# A minibinder against a Micrococcaceae cupin domain

The surface this binder covers is a patch of strands and loops, rich in prolines and aromatic rings and interspersed with polar side chains. It belongs to an (S)-ureidoglycine aminohydrolase cupin domain-containing protein from Micrococcaceae. All structures and binding outcomes described here are computed, not measured.

Target sequence: MTYDIGRLAEAEFQPFPHPADPSKSAGEFAWIRQGKAQFWRGTQDTMPQVAPYPFARAEIIHVIEGAVDIEMPDGEVIHLGVGDVGAFDQNIDTTWTFTFPFTKLSVFPEDDA

Starting 87-residue minibinder: GLTKEELEKKLREDARKFLKSKGIKVAKIYATFLPKARLAILGVVAEDRLTNEEKRELHRVIENVLREEVDKPVTLMVYREYEPKKN

A model of the two together, with the target as the first chain:
């Protein structure tokens, strides 16, 4: 029997490396379960308000704090606020506009086969 | 096994080789390995868009490198940006 518990108030966040500039970070993250579930958070000091967000993996997002507007490739804009959940396939190229401070739970269900 | 820097270099090299084999022009490739977090991040700034199949193939190629070179499982995230060349 195996389980992993994430408690946001006790999470040990570490900087998330910026994928286009490794000397910088892009917010902070803490694994709940390695590779499967994490908390991620950003502020105006750790993230640009508008950022490209290519879904590297299929991802389920639950907003815990703040909000985000997600511009989809077809031009639709999806707003996620506290309590909202979105599920996104791998390889969708989006643009995010944050309302900071922003905290989400992300779940990565399976790698795309 | 490989050091952090050696692994990062191999990830960039193998990613560039794969993308070149597909005729995809690449402006920049970055690789960051966080051994304590068991996380590898590959950032690709491409001048051409990748098809969904090419995105999946790149991910698999780099996963295979990690599986061969690192003893413990490592989570891979591949980020792609599209930056068309200016004429």
């Amino acid at each position: 029997m195996t389980y992993d518990i994430g408690r946001l108030a006790e999470a040990e966040f570490q900087p998330f490396p910026h994928p286009a500039d490794p000397s910088k970070s892009a917010g902070e993250f803490a694994w709940i379960r390695q590779g499967k579930a994490q908390f991620w958070r950003g502020t105006q000091d750790t993230m640009p308000q508008v950022a490209p967000y290519p879904f590297a993996r299929a991802e389920i997002i639950h907003v815990i704090e703040g909000a985000v507007d997600i511009e989809m490739p077809d031009g639709e804009v999806i707003h996620l606020g506290v309590g909202d959940v979105g599920a996104f396939d791998q390889n969708i190229d989006t643009t995010w506009t944050f309302t900071f401070p922003f905290t989400k739970l992300s779940v990565f269900p399976e790698d795309d086969a | 096994g490989l050091t952090k820097e050696e692994l990062e270099k191999k990830l960039r090299e193998d990613a560039r080789k794969f993308l070149k084999s597909k005729g995809i022009k690449v402006a920049k490739i970055y690789a960051t390995f966080l051994p304590k977090a068991r996380l590898a991040i590959l950032g690709v700034v491409a001048e051409d868009r990748l098809t969904n199949e090419e995105k999946r193939e790149l991910h698999r190629v780099i996963e295979n490198v990690l599986r061969e070179e690192v003893d413990k499982p490592v989570t891979l995230m591949v980020y792609r940006e599209y930056e068309p060349k200016k004429n």

Each trial makes one substitution in the baseline, the best design so far, and is judged against it.

## Trial 1: E81Y

Glu81, on the binder's third strand, only grazes target Ala20 and Pro52. With tyrosine here, predicted binding is much stronger, and the variant becomes the baseline. The ring lies against target Pro19, Ala20, Pro52 and Pro54. Proline rings stack well on aromatic faces, which probably explains why tyrosine suits this patch better than a carboxylate.

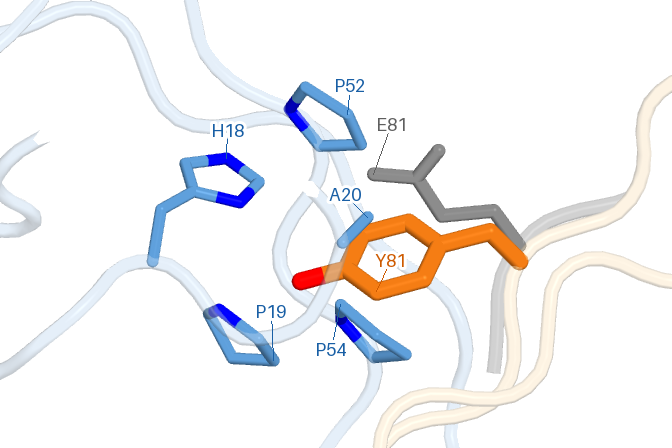
E81Y, with the old side chain gray, the new one orange, and target His18, Pro19, Ala20, Pro52 and Pro54 blue. These views use one predicted model apiece and draw its polar contacts as dashes; the discussion ignores those that don't recur across predictions.

## Trial 2: Y79S

On the same strand, binder Tyr79 rests against target Phe16, Pro19, Pro54 and Ala56. Serine makes predicted binding much weaker, so tyrosine stays. Only the Pro19 contact survives, and binder Thr75 and Met77 also lose packing. The ring appears both to fill a nonpolar hollow and to steady its neighbors.

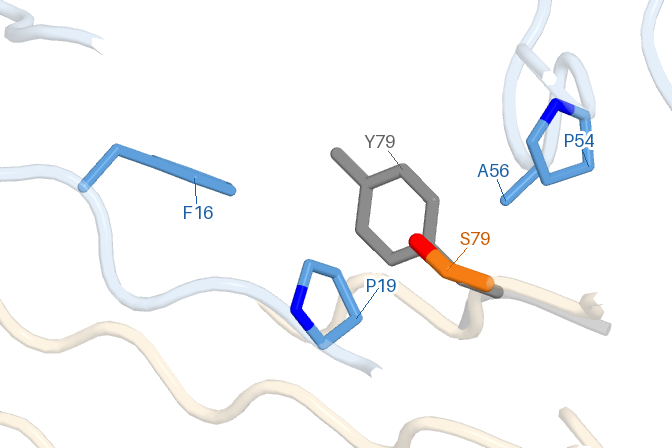
Y79S beside target Phe16, Pro19, Pro54 and Ala56.

## Trial 3: A37K

Ala37, in a binder loop, touches target Phe29 and hydrogen-bonds through its backbone to target Trp31. Predicted binding is far weaker with lysine, which is rejected. Both contacts disappear, replaced by packing against target Gln14 and a backbone bond to Gln34. A long, charged side chain probably cannot settle where the methyl group fits.

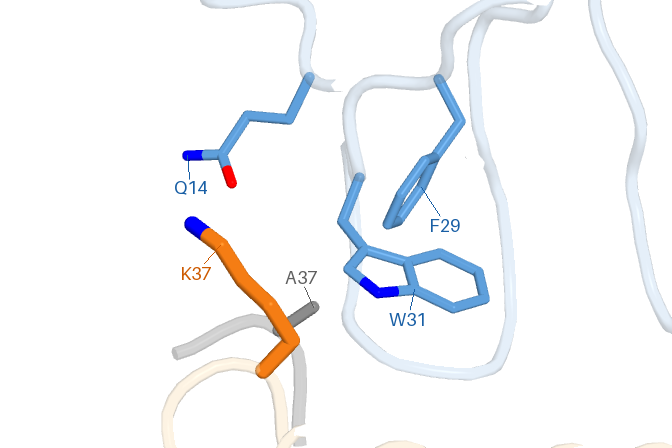
A37K with target Gln14, Phe29 and Trp31.

## Trial 4: G43A

Gly43, on the binder's second strand, has marginal contact with target Pro19. Alanine leaves predicted binding about the same and is not adopted. Its methyl group meets target Pro19 and Ala20, but polar contacts elsewhere rearrange, perhaps offsetting a small gain in packing.

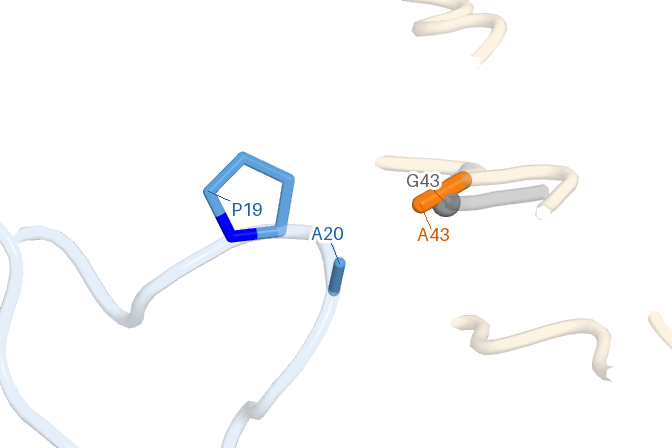
G43A near target Pro19 and Ala20.

## Trial 5: H59Y

From the binder's second helix, His59 brushes target Ala56, Arg57 and Gln90. Predicted binding is essentially unchanged by tyrosine, and the baseline stands. The larger ring finds no lasting partner, suggesting that this position contributes little to the interface.

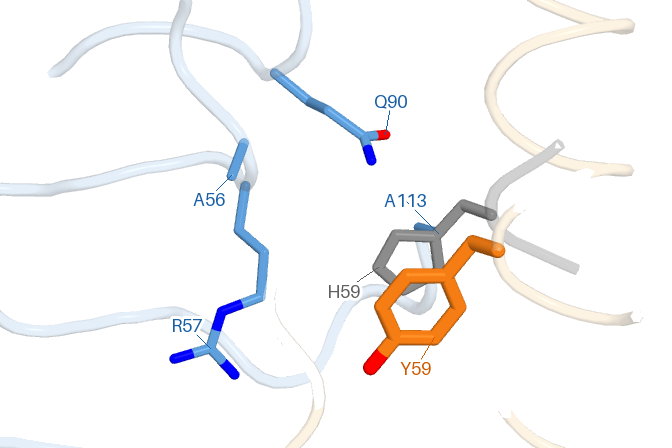
H59Y with target Ala56, Arg57, Gln90 and Ala113.

## Trial 6: A37E

Glutamate replaces binder Ala37, the loop residue that contacts target Phe29 and Trp31. Predicted binding is weaker, so alanine remains. Glu37 makes only a backbone bond to target Gln34, and binder Leu34 also loses its hold on Phe29. Since both charges are unfavorable, lysine more so, the likely problem is bulk or polarity beside the aromatic rings.

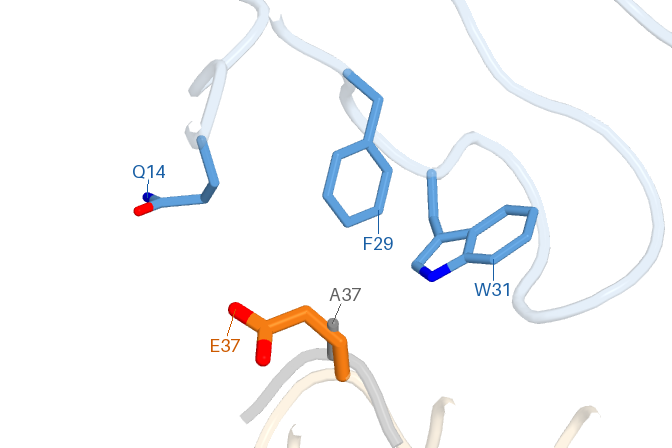
A37E beside target Gln14, Phe29 and Trp31.

## Trial 7: L76V

Leu76, on the binder's third strand, scarcely reaches target Arg57. Shortening it to valine has no appreciable effect on predicted binding, and leucine is kept. Valine makes the same faint contact, so there seems to be little interface packing to lose.

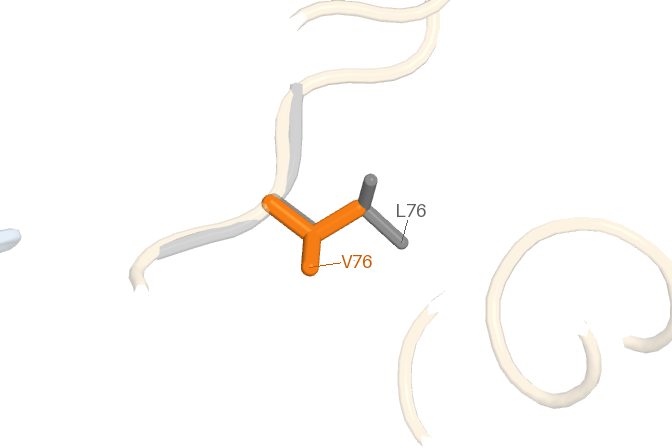
L76V, with no target residue near enough to be drawn.

## Trial 8: L76I

Binder Leu76, at the fringe of target Arg57, now becomes its isomer isoleucine. Predicted binding holds level, and the baseline is unchanged. Ile76 gains a backbone hydrogen bond to target Asp112, while binder Lys55 loses its polar links to target Asn91 and Asp93. The three aliphatic residues appear interchangeable here.

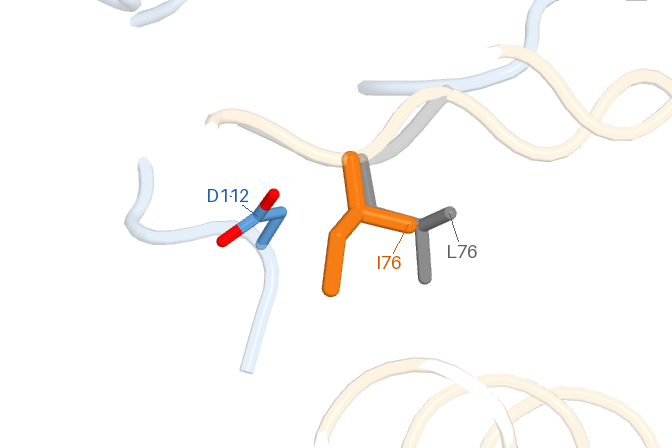
L76I near target Asp112.

## Trial 9: R38K

Arg38, on the binder's second strand, leans on target Gln34 and bonds to it through the backbone. Lysine gives comparable predicted binding and is not carried forward. Both contacts persist, as is reasonable for an exchange between long, positive side chains.

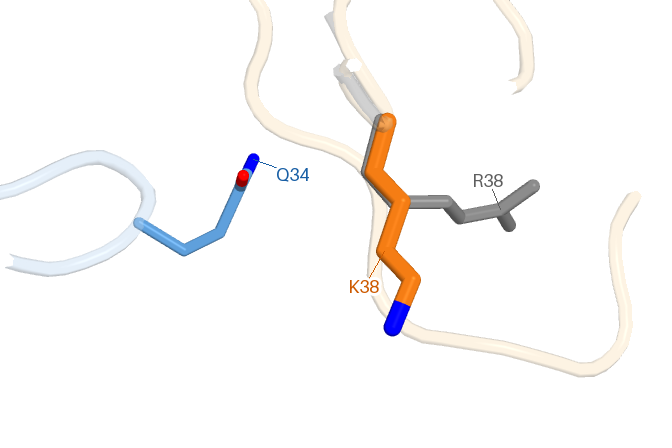
R38K beside target Gln34.

## Trial 10: L34I

Leu34, on the binder's first strand, spans target Pro17 and Phe29. Predicted binding hardly moves with isoleucine, so leucine stays. Ile34 keeps only the Pro17 contact, while binder Arg80 gains polar links to target Asn91 and Asp93, which may compensate.

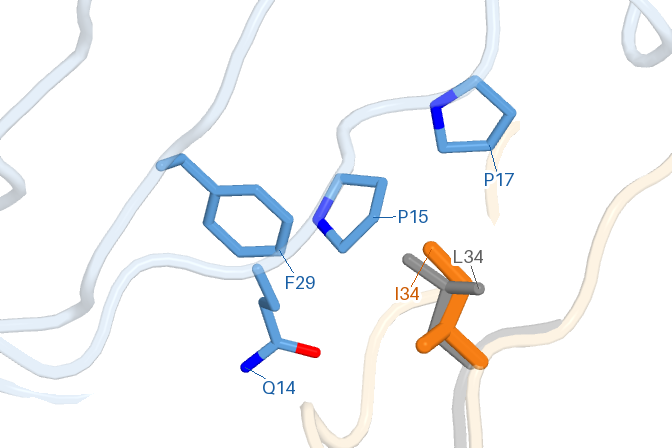
L34I with target Gln14, Pro15, Pro17 and Phe29.

## Trial 11: Y81T

Binder Tyr81 covers target Pro19, Ala20, Pro52 and Pro54. Substituting threonine leaves predicted binding much weaker, and tyrosine is retained. Thr81 has no persistent target contact, probably because it is too short to reach the prolines.

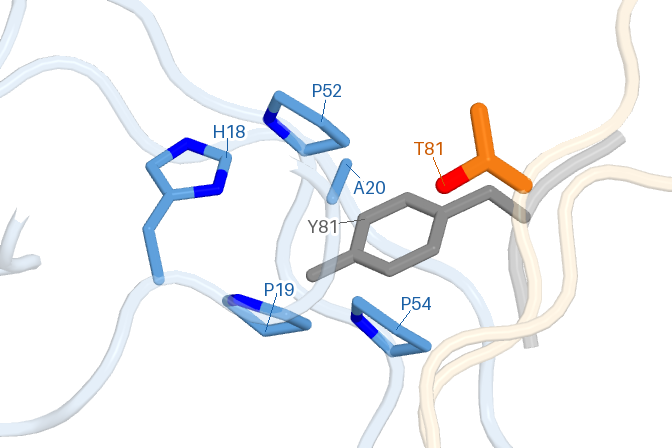
Y81T with target His18, Pro19, Ala20, Pro52 and Pro54.

## Trial 12: R38S

Serine takes the place of binder Arg38, which has packing and a backbone bond with target Gln34. The result is similar predicted binding, with no change of baseline. Even this small, neutral residue preserves both contacts, suggesting that the backbone matters more here than length or charge.

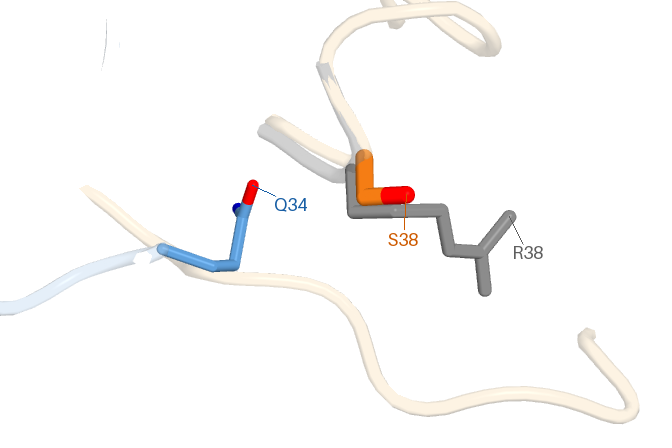
R38S beside target Gln34.

## Trial 13: Y81G

Glycine removes the side chain of binder Tyr81, which lies across target Ala20 and the surrounding prolines. Predicted binding is weaker, and the substitution is dropped. Like threonine, glycine makes no steady contact, again pointing to the value of the ring. The contacts do not clearly explain why it costs less than threonine.

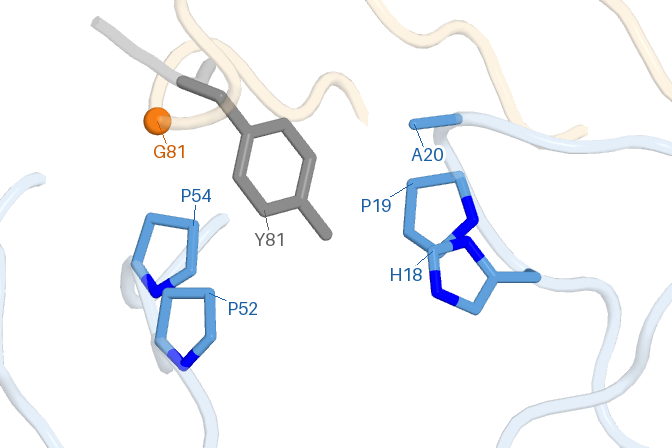
Y81G near target His18, Pro19, Ala20, Pro52 and Pro54.

## Trial 14: R80K

Between the binder's third-strand tyrosines, Arg80 hydrogen-bonds to target Asn91 and the backbone of target Phe55. Lysine gives stronger predicted binding and joins Tyr81 in the baseline. Lys80 keeps the Asn91 bond, loses the other and adds none, so the contacts do not account for the gain.

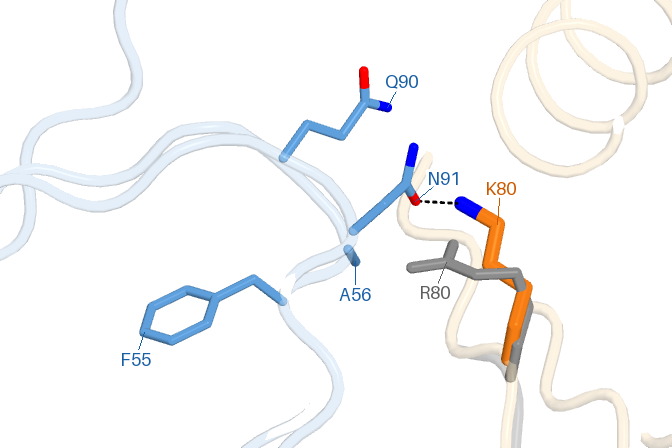
R80K with target Phe55, Ala56, Gln90 and Asn91.

## Trial 15: Y30A

Tyr30, on the binder's first strand, sits against target loop residues Ala20 and Pro22. Predicted binding is stronger with alanine, which enters the baseline. Ala30 keeps both contacts, and new hydrogen bonds join binder Lys28 to the backbone of target Ala20, and the backbone of binder Gly43 to that of target Pro19. Binder Arg49 gains a salt bridge to target Asp93, although binder Leu39 loses touch with target Phe16. Removing the ring may let the target loop nestle closer to the binder's strands.

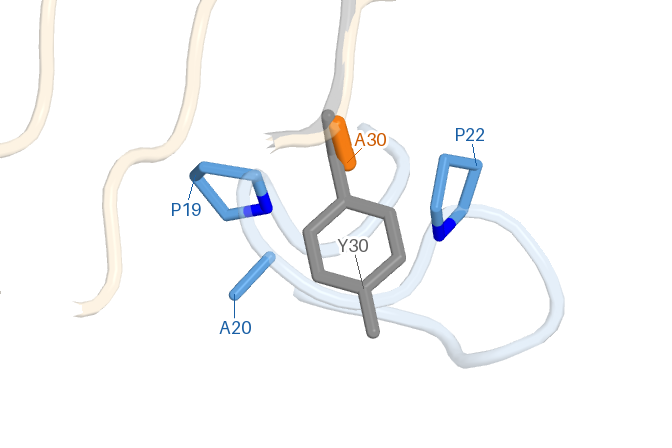
Y30A beside target Pro19, Ala20 and Pro22.

## Trial 16: L39D

Leu39, on the binder's second strand, presses against target Phe29 and Trp31. With aspartate, predicted binding is far weaker, so leucine is kept. The variant cannot be placed reliably on the target, leaving its contacts unknown. A plausible cause is the cost of burying a charge against aromatic rings.

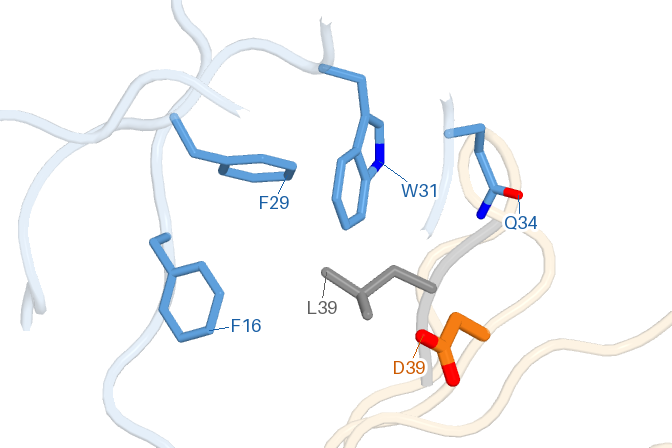
L39D, overlaid on the baseline's pose, with target Phe16, Phe29, Trp31 and Gln34.

## Trial 17: N52H

Asn52, in the binder's second helix, lightly touches target Asn91. Histidine makes little difference to predicted binding and is not adopted. It only skims target Gln90 and Asn91, consistent with a peripheral position.

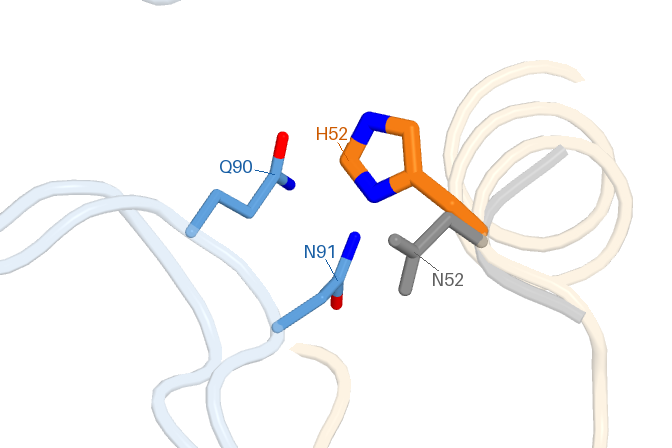
N52H near target Gln90 and Asn91.

## The resulting design: Y30A/R80K/E81Y

The best design overall carries Y30A/R80K/E81Y. Its predicted binding is much stronger than that of the start, and its interface is modelled with confidence.

Final sequence: GLTKEELEKKLREDARKFLKSKGIKVAKIAATFLPKARLAILGVVAEDRLTNEEKRELHRVIENVLREEVDKPVTLMVYKYYEPKKN

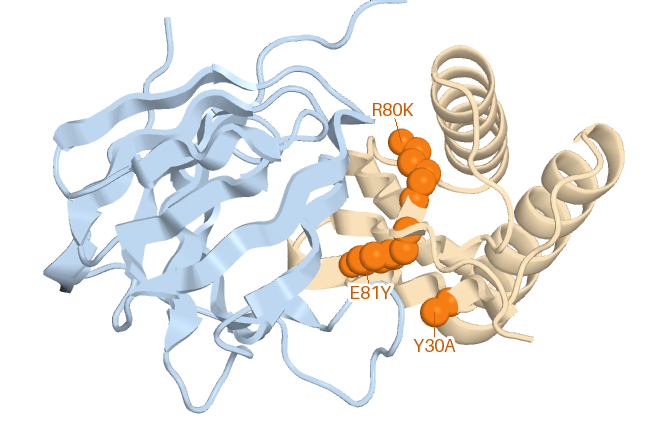
The whole final complex, with the target pale blue, the binder pale orange and side chains that differ from the start as orange spheres.

## What this target wants from a binder

The predictions favor nonpolar strand faces laid over the target's prolines and aromatic rings. Binder positions 79 and 81 prefer tyrosine, packed around target Pro54, to the small residues tried. Position 39 favors hydrophobic leucine against target Phe29 and Trp31. Binder Ile41, Thr75 and Met77 extend this surface, though no trial tests them.

Elsewhere, small side chains do better: alanine is favored at binder position 37, beside target Phe29, and at position 30, beside the target's Ala20 and Pro22. At binder position 80, which bonds to target Asn91, lysine is preferred to arginine. Binder positions 34, 38, 43, 52, 59 and 76 tolerate the substitutions tried without clear benefit.

The predictions argue against stripping the rings from binder positions 79 and 81, placing charge at 37 or 39, and keeping a bulky tyrosine at 30.